Antibody Fv variants against a bacterial response regulator

The target is a bacterial response regulator, or possibly one domain of it: MKALRVLVIEDDAVIGLLLGEMLVEMGHDMCAIAATETAAVIAAGRYDPDLMIVDARLGEGSGLSAVEEIRRTGPIPHLFVSGDASRVRALRPKAVVLQKPFREAELVRAIQRVLDAAVAA

The starting design is an antibody Fv: VH: EVQLVESGGGLVKPGGSLRLSCAASGFTFSDYIMHWVRQTPEKRLEWVATISRDGGRTYFPDSVKGRFTISRDNAKNSLYLQMNSLRAEDTAVYYCARPYSDGKPSSGEGMDVWGQGTTVTVSS VL: DIVMTQTPLSLSVTPGQPASISCKSSQRVVFGFGKTLLNWYLQKPGQSPQLLIYYASNRLSGVPDRFSGSGSGTDFTLKISRVEAEDVGVYYCMQDLGAPYTFGGGTKVEIK

All structures and binding effects here are a model's predictions, and none is measured. Numbering runs sequentially along each chain. Binder residues are marked VH or VL, and unmarked residues in the contact descriptions belong to the target.

The Fv sits over a target helix spanning Ala39 to Tyr47 and the loops nearby. VH Ile33 rests on Asp48. In CDR-H2, VH Arg53 forms salt bridges with Asp48 and Asp50, while VH Arg57, VH Thr58 and VH Tyr59 gather around Thr73. CDR-H3 reaches Arg5, Asp29 and Arg46. On the helix, VL Phe31 covers Ala39, Ile42, Ala43 and Tyr47, VL Leu97 meets Ile42, and VL Leu37 and VL Asp96 engage Arg46. Each candidate is built on, and compared with, the best design so far, called the template.

VH Tyr59→His leaves predicted binding about the same. The smaller ring keeps Thr73 but lets go of Gly45. Elsewhere, the VH Lys104 salt bridge to Asp29 and the VH Ser106 backbone hydrogen bond to Arg5 drop out, apparently at little cost. The template keeps tyrosine.

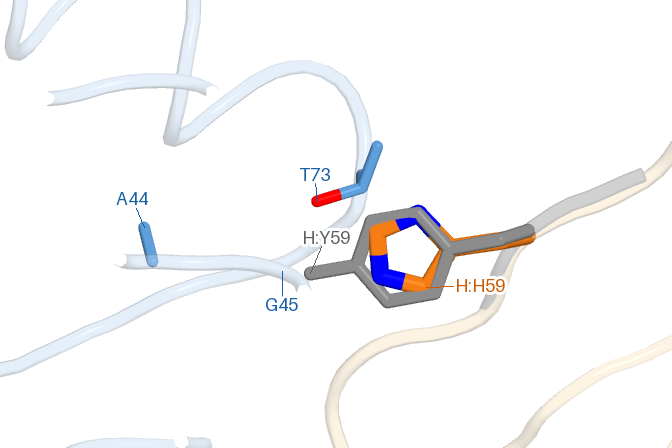
VH Tyr59→His beside target Ala44, Gly45 and Thr73, with the old side chain gray, the new one orange and target residues blue. Throughout, dashed lines are the polar contacts of just the one model drawn; a bond that most other predictions lack is treated as absent in the text.

VH Ser107→Arg makes little difference to predicted binding and is not kept. The serine's backbone hydrogen bond to Arg46 gives way to glancing contact with Asp29, Arg46 and Tyr47, so the added charge finds no firm partner. VH Ser106 also loses its bond to Arg5, while VH Arg53 settles against that residue.

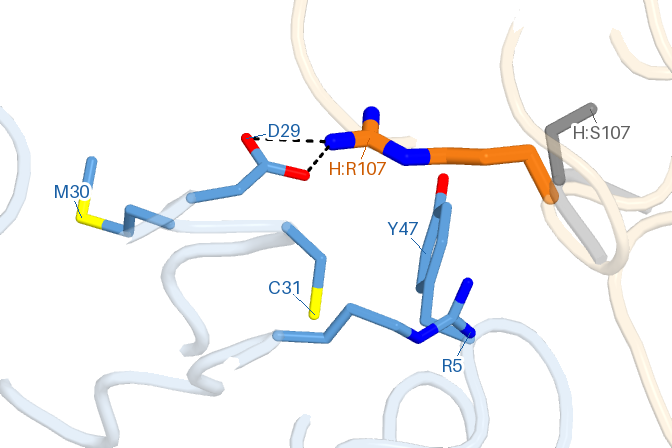
VH Ser107→Arg near target Arg5, Asp29 and Tyr47.

With VH Ser52→Leu, binding is predicted to hold steady. Serine only grazes Asp48, whereas leucine lies against Gly45 and Asp48. VL Phe33 picks up Ala13, but VH Tyr59 loses Thr73, so gains and losses may cancel. The template is unchanged.

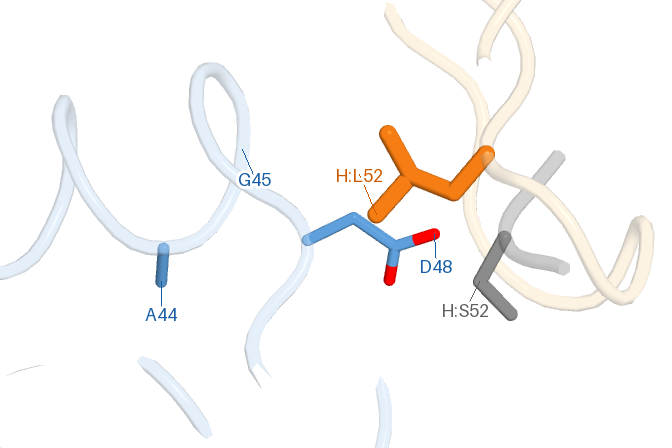
VH Ser52→Leu with target Ala44, Gly45 and Asp48.

VL Leu37→Phe is predicted to boost binding and becomes the template. Both side chains lean on Arg46 from CDR-L1, but a flat aromatic ring plausibly suits arginine better, offering a broad face and possible cation–π attraction. The gain comes despite the loss of the VH Lys104 bridge to Asp29 and the VH Ser106 bond to Arg5.

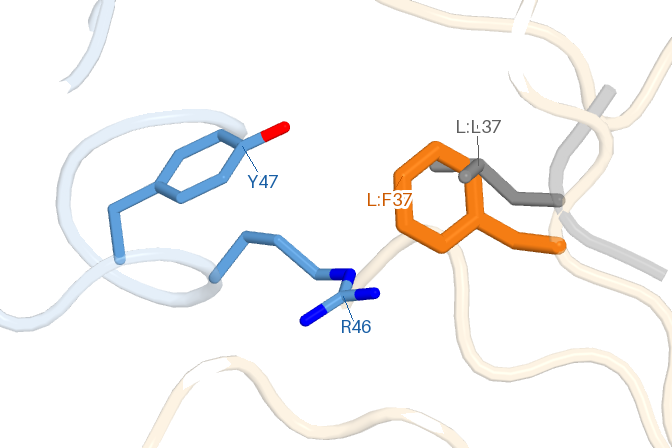
VL Leu37→Phe beside target Arg46 and Tyr47.

VH Arg57→Gln is predicted to diminish binding sharply and is set aside. In the current template, this arginine forms a salt bridge with Asp48, lies along Thr73, Gly74 and Ile76, and hydrogen-bonds to the Pro75 backbone. With glutamine, the Fv cannot be placed reliably. Glutamine can donate hydrogen bonds, but probably lacks the charge and reach to tie these loops together.

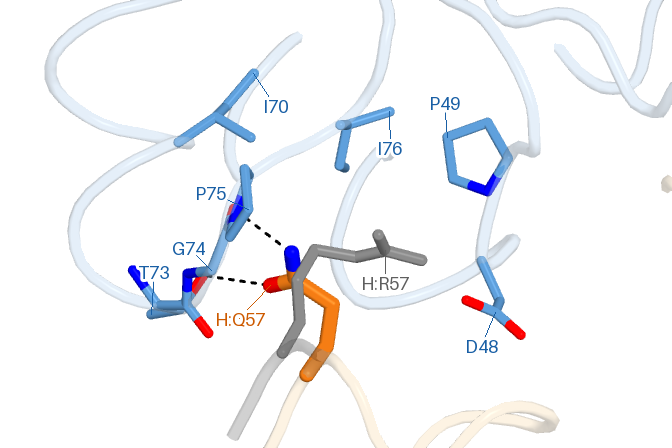
VH Arg57→Gln with target Asp48 and the Thr73 to Ile76 stretch.

Predicted binding hardly moves with VL Phe31→Tyr. The ring still covers Ala39, Ile42 and Ala43, trades Tyr47 for Ala32, and gains a hydrogen bond to the target's Ile33 backbone. That bond may only repay the cost of taking a hydroxyl out of water. Phenylalanine stays.

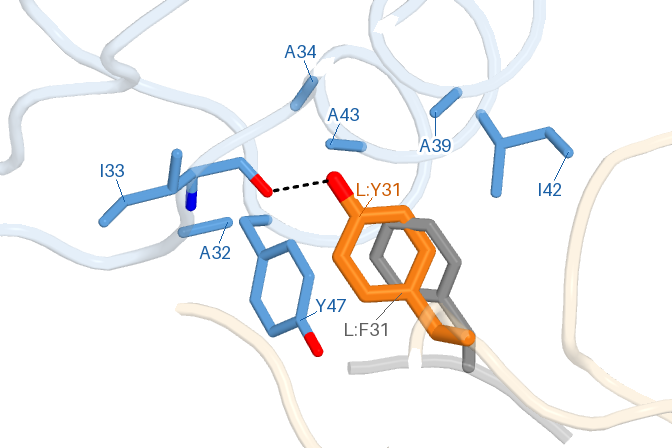
VL Phe31→Tyr among target Ala32, Ile33, Ala39, Ile42, Ala43 and Tyr47.

VH Arg57→Thr greatly diminishes predicted binding and is dropped. No dependable arrangement of the complex emerges. Short, neutral threonine is unlikely to span the distance from Asp48 to the Pro75 backbone as arginine does.

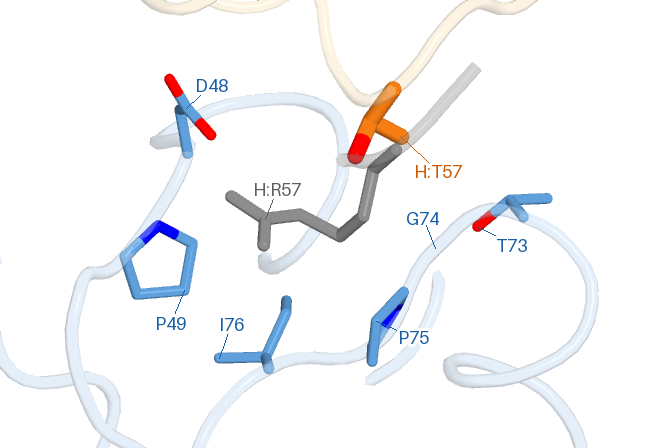
VH Arg57→Thr near target Asp48, Thr73, Gly74 and Pro75.

For VH Arg57→Met, binding is predicted to diminish steeply, and the template stands. The binding geometry becomes uncertain. Methionine resembles arginine's long, flexible stem but cannot replace its salt bridge or donate its hydrogen bond, which suggests that nonpolar contact alone is insufficient here.

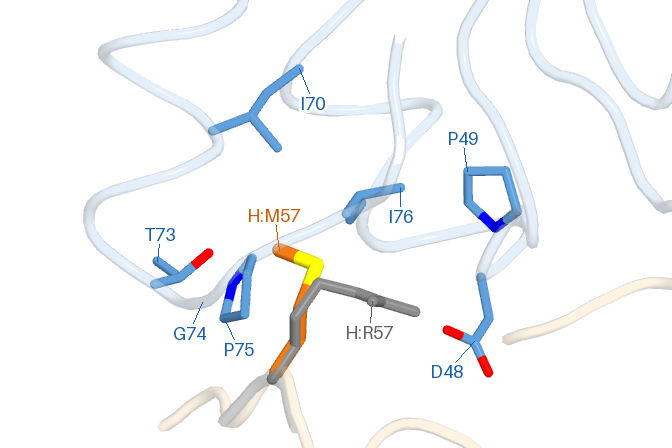
VH Arg57→Met beside target Asp48, Thr73, Pro75 and Ile76.

VH Arg53→Lys is predicted to diminish binding severely and is not kept. The arginine pairs with Asp48 and Asp50, makes hydrogen bonds with Asp48 involving each partner's backbone, and rests against Arg5 despite their like charges. Lysine preserves the charge yet yields no trustworthy placement. The acidic loop probably needs the broad, planar guanidinium group, which can engage neighboring acceptors at once.

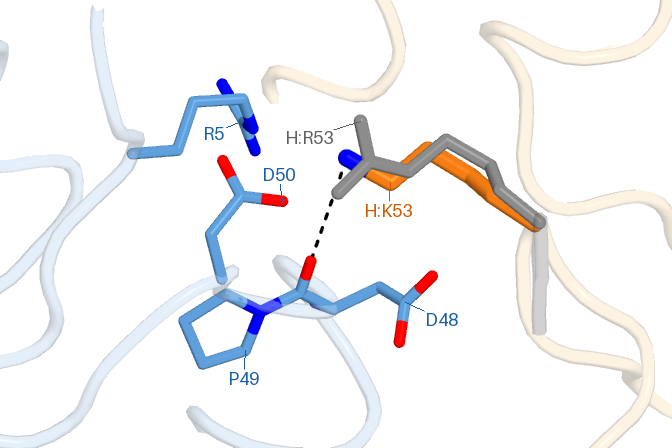
VH Arg53→Lys with target Arg5, Asp48, Pro49 and Asp50.

The VL Leu97→Asp swap diminishes predicted binding, so leucine remains. In CDR-L3, leucine sits against Ile42, while aspartate only skims Ile42 and Arg46. A hydrophobic contact seems to be given up with no salt bridge in return, and a new contact between VL Phe33 and Ala32 does not make up for it.

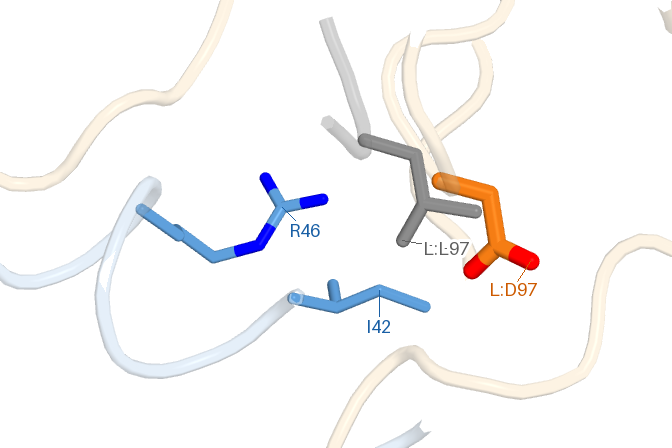
VL Leu97→Asp beside target Ile42 and Arg46.

VH Glu109→Ser boosts predicted binding and is carried forward. Both versions of this CDR-H3 residue have only marginal contact with Arg46, so the contacts do not explain the gain. Removing a poorly paired charge near the interface is one possibility.

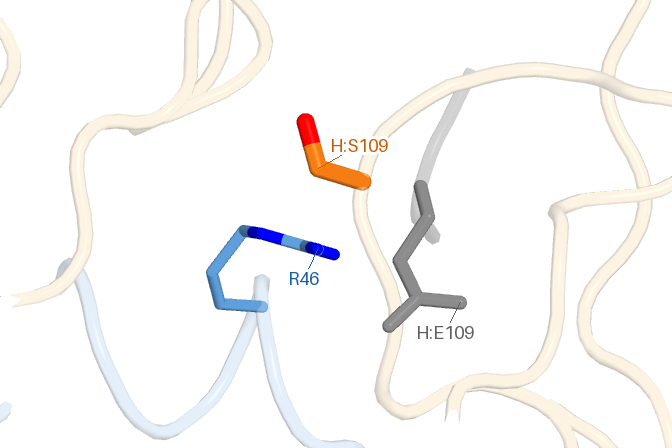
VH Glu109→Ser near target Arg46.

With VH Gly56→Leu, the model predicts a boost in binding, and this candidate becomes the template. Glycine merely brushes Thr73, Gly74 and Pro75, whereas leucine rests on Pro75. Covering the nonpolar proline ring likely adds hydrophobic contact beside VH Arg57. VH Arg53 loses its packing against Asp48 but keeps its salt bridges.

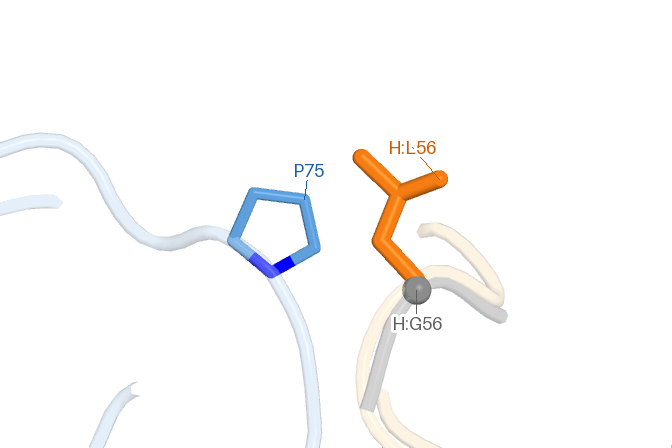
VH Gly56→Leu beside target Pro75.

VH Thr58→His is predicted to be roughly neutral, and threonine is retained. Either residue hydrogen-bonds to Thr73 backbone to backbone, which presumably explains why this side-chain change matters little.

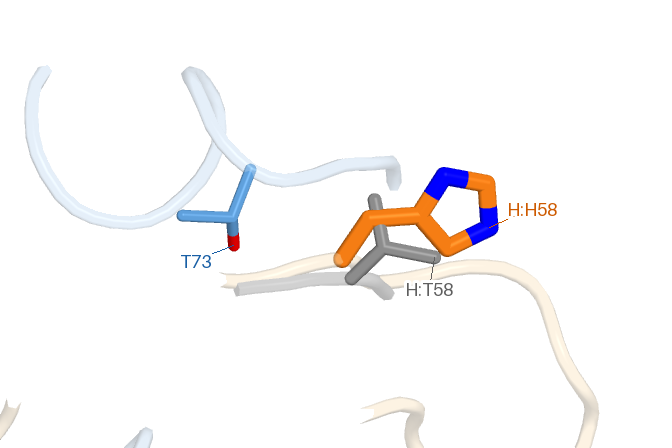
VH Thr58→His next to target Thr73.

VH Arg57→Ile strongly diminishes predicted binding and is discarded. The model settles on no convincing complex. Branched, nonpolar isoleucine cannot reproduce the polar links to Asp48 and Pro75. Together with glutamine, threonine and methionine, it points to a need for both length and a charged tip.

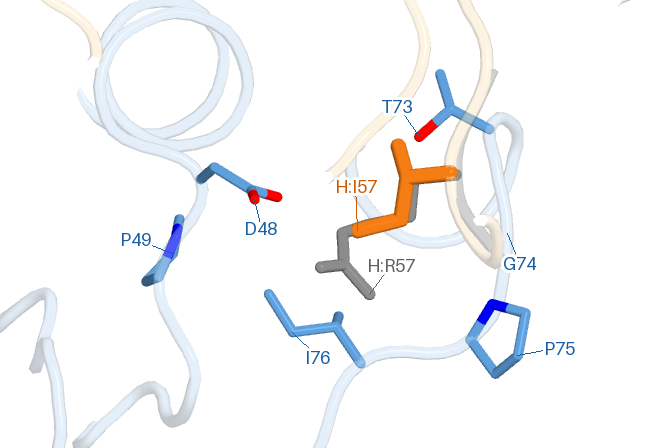
VH Arg57→Ile, laid onto the earlier design's pose, with target Asp48 and Thr73 to Ile76.

After VH Ser106→Gly, predicted binding is essentially level, and the template stays. Serine only grazes Arg5, and glycine is similarly loose against Arg5 and Tyr47. The neighboring VH Pro105 loses its backbone hydrogen bond to Arg5, suggesting that this part of CDR-H3 bears little load.

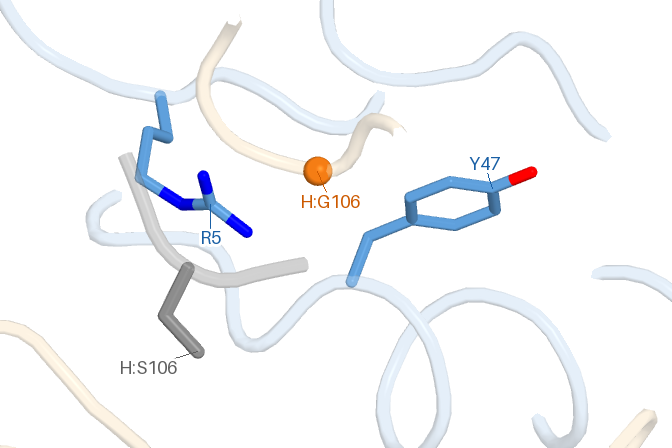
VH Ser106→Gly near target Arg5 and Tyr47, with the old binder laid onto the new pose.

VL Phe37→Ile is predicted to diminish binding and is not adopted. Isoleucine still lies against Arg46, VH Arg53 regains its packing against Asp48, and VL Asp96 makes a salt bridge to Arg46 that the current template lacks. The contacts alone therefore do not account for the loss. As with leucine, an aliphatic side chain appears to fit Arg46 less well than a ring.

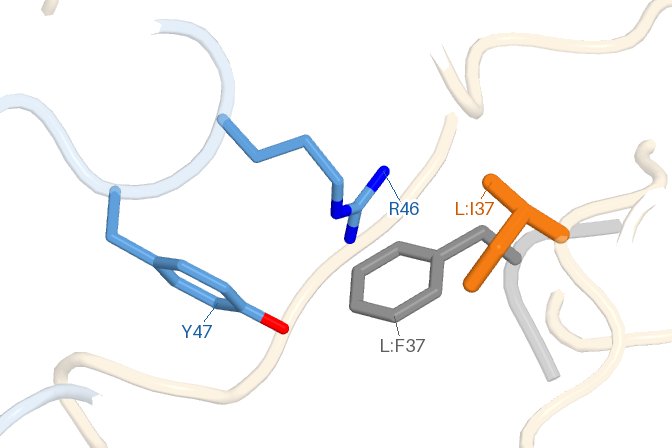
VL Phe37→Ile with target Arg46 and Tyr47.

VL Phe37→Ala diminishes predicted binding by a wide margin, so phenylalanine stays. Alanine holds no consistent contact with the target. VL Phe31 leaves Ala39 and Ile42 for Arg46, VL Asp96 gains a salt bridge to Arg46, and the VH Lys104 bridge to Asp29, present again in the template, is lost. Removing the ring seems both to uncover Arg46 and to disturb the neighboring grip on the helix.

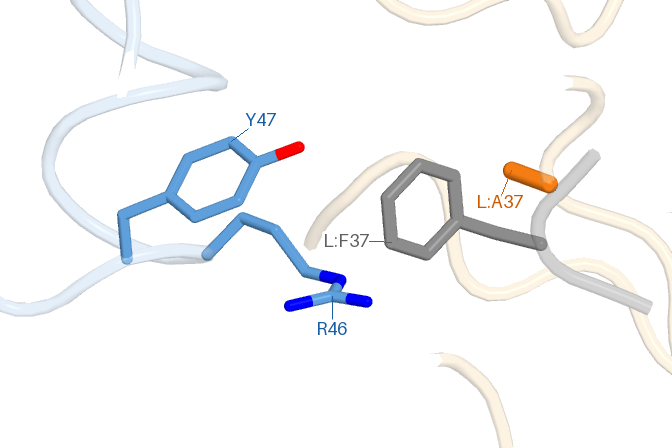
VL Phe37→Ala beside target Arg46 and Tyr47.

The best design overall carries VL Leu37→Phe + VH Glu109→Ser + VH Gly56→Leu. Together these swaps are predicted to boost binding greatly over the start, and the interface is modelled with confidence.

Its sequence is: VH: EVQLVESGGGLVKPGGSLRLSCAASGFTFSDYIMHWVRQTPEKRLEWVATISRDGLRTYFPDSVKGRFTISRDNAKNSLYLQMNSLRAEDTAVYYCARPYSDGKPSSGSGMDVWGQGTTVTVSS VL: DIVMTQTPLSLSVTPGQPASISCKSSQRVVFGFGKTFLNWYLQKPGQSPQLLIYYASNRLSGVPDRFSGSGSGTDFTLKISRVEAEDVGVYYCMQDLGAPYTFGGGTKVEIK

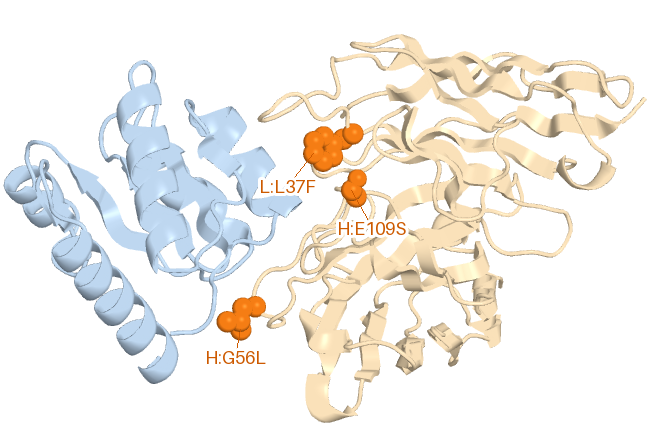
The whole final complex, with the target pale blue, the binder pale orange and the side chains that differ from the start as orange spheres.

Against this target, the predictions favor arginines at VH 53 and VH 57, the first pairing with Asp48 and Asp50 and the second linking Asp48 to the Thr73 to Ile76 stretch. Next to them, leucine at VH 56 covers Pro75. Along the helix, they favor phenylalanine at VL 37 against Arg46, phenylalanine or tyrosine at VL 31 over Ala39, Ile42 and Ala43, and nonpolar leucine at VL 97 against Ile42. Serine is preferred to glutamate at VH 109, for unclear reasons, while VH 52, 58, 59, 106 and 107 tolerate the swaps tried without clear benefit. The predictions argue against replacing either arginine, even with lysine at VH 53, against trading the VL 37 ring for a smaller aliphatic group, and against putting an acid at VL 97.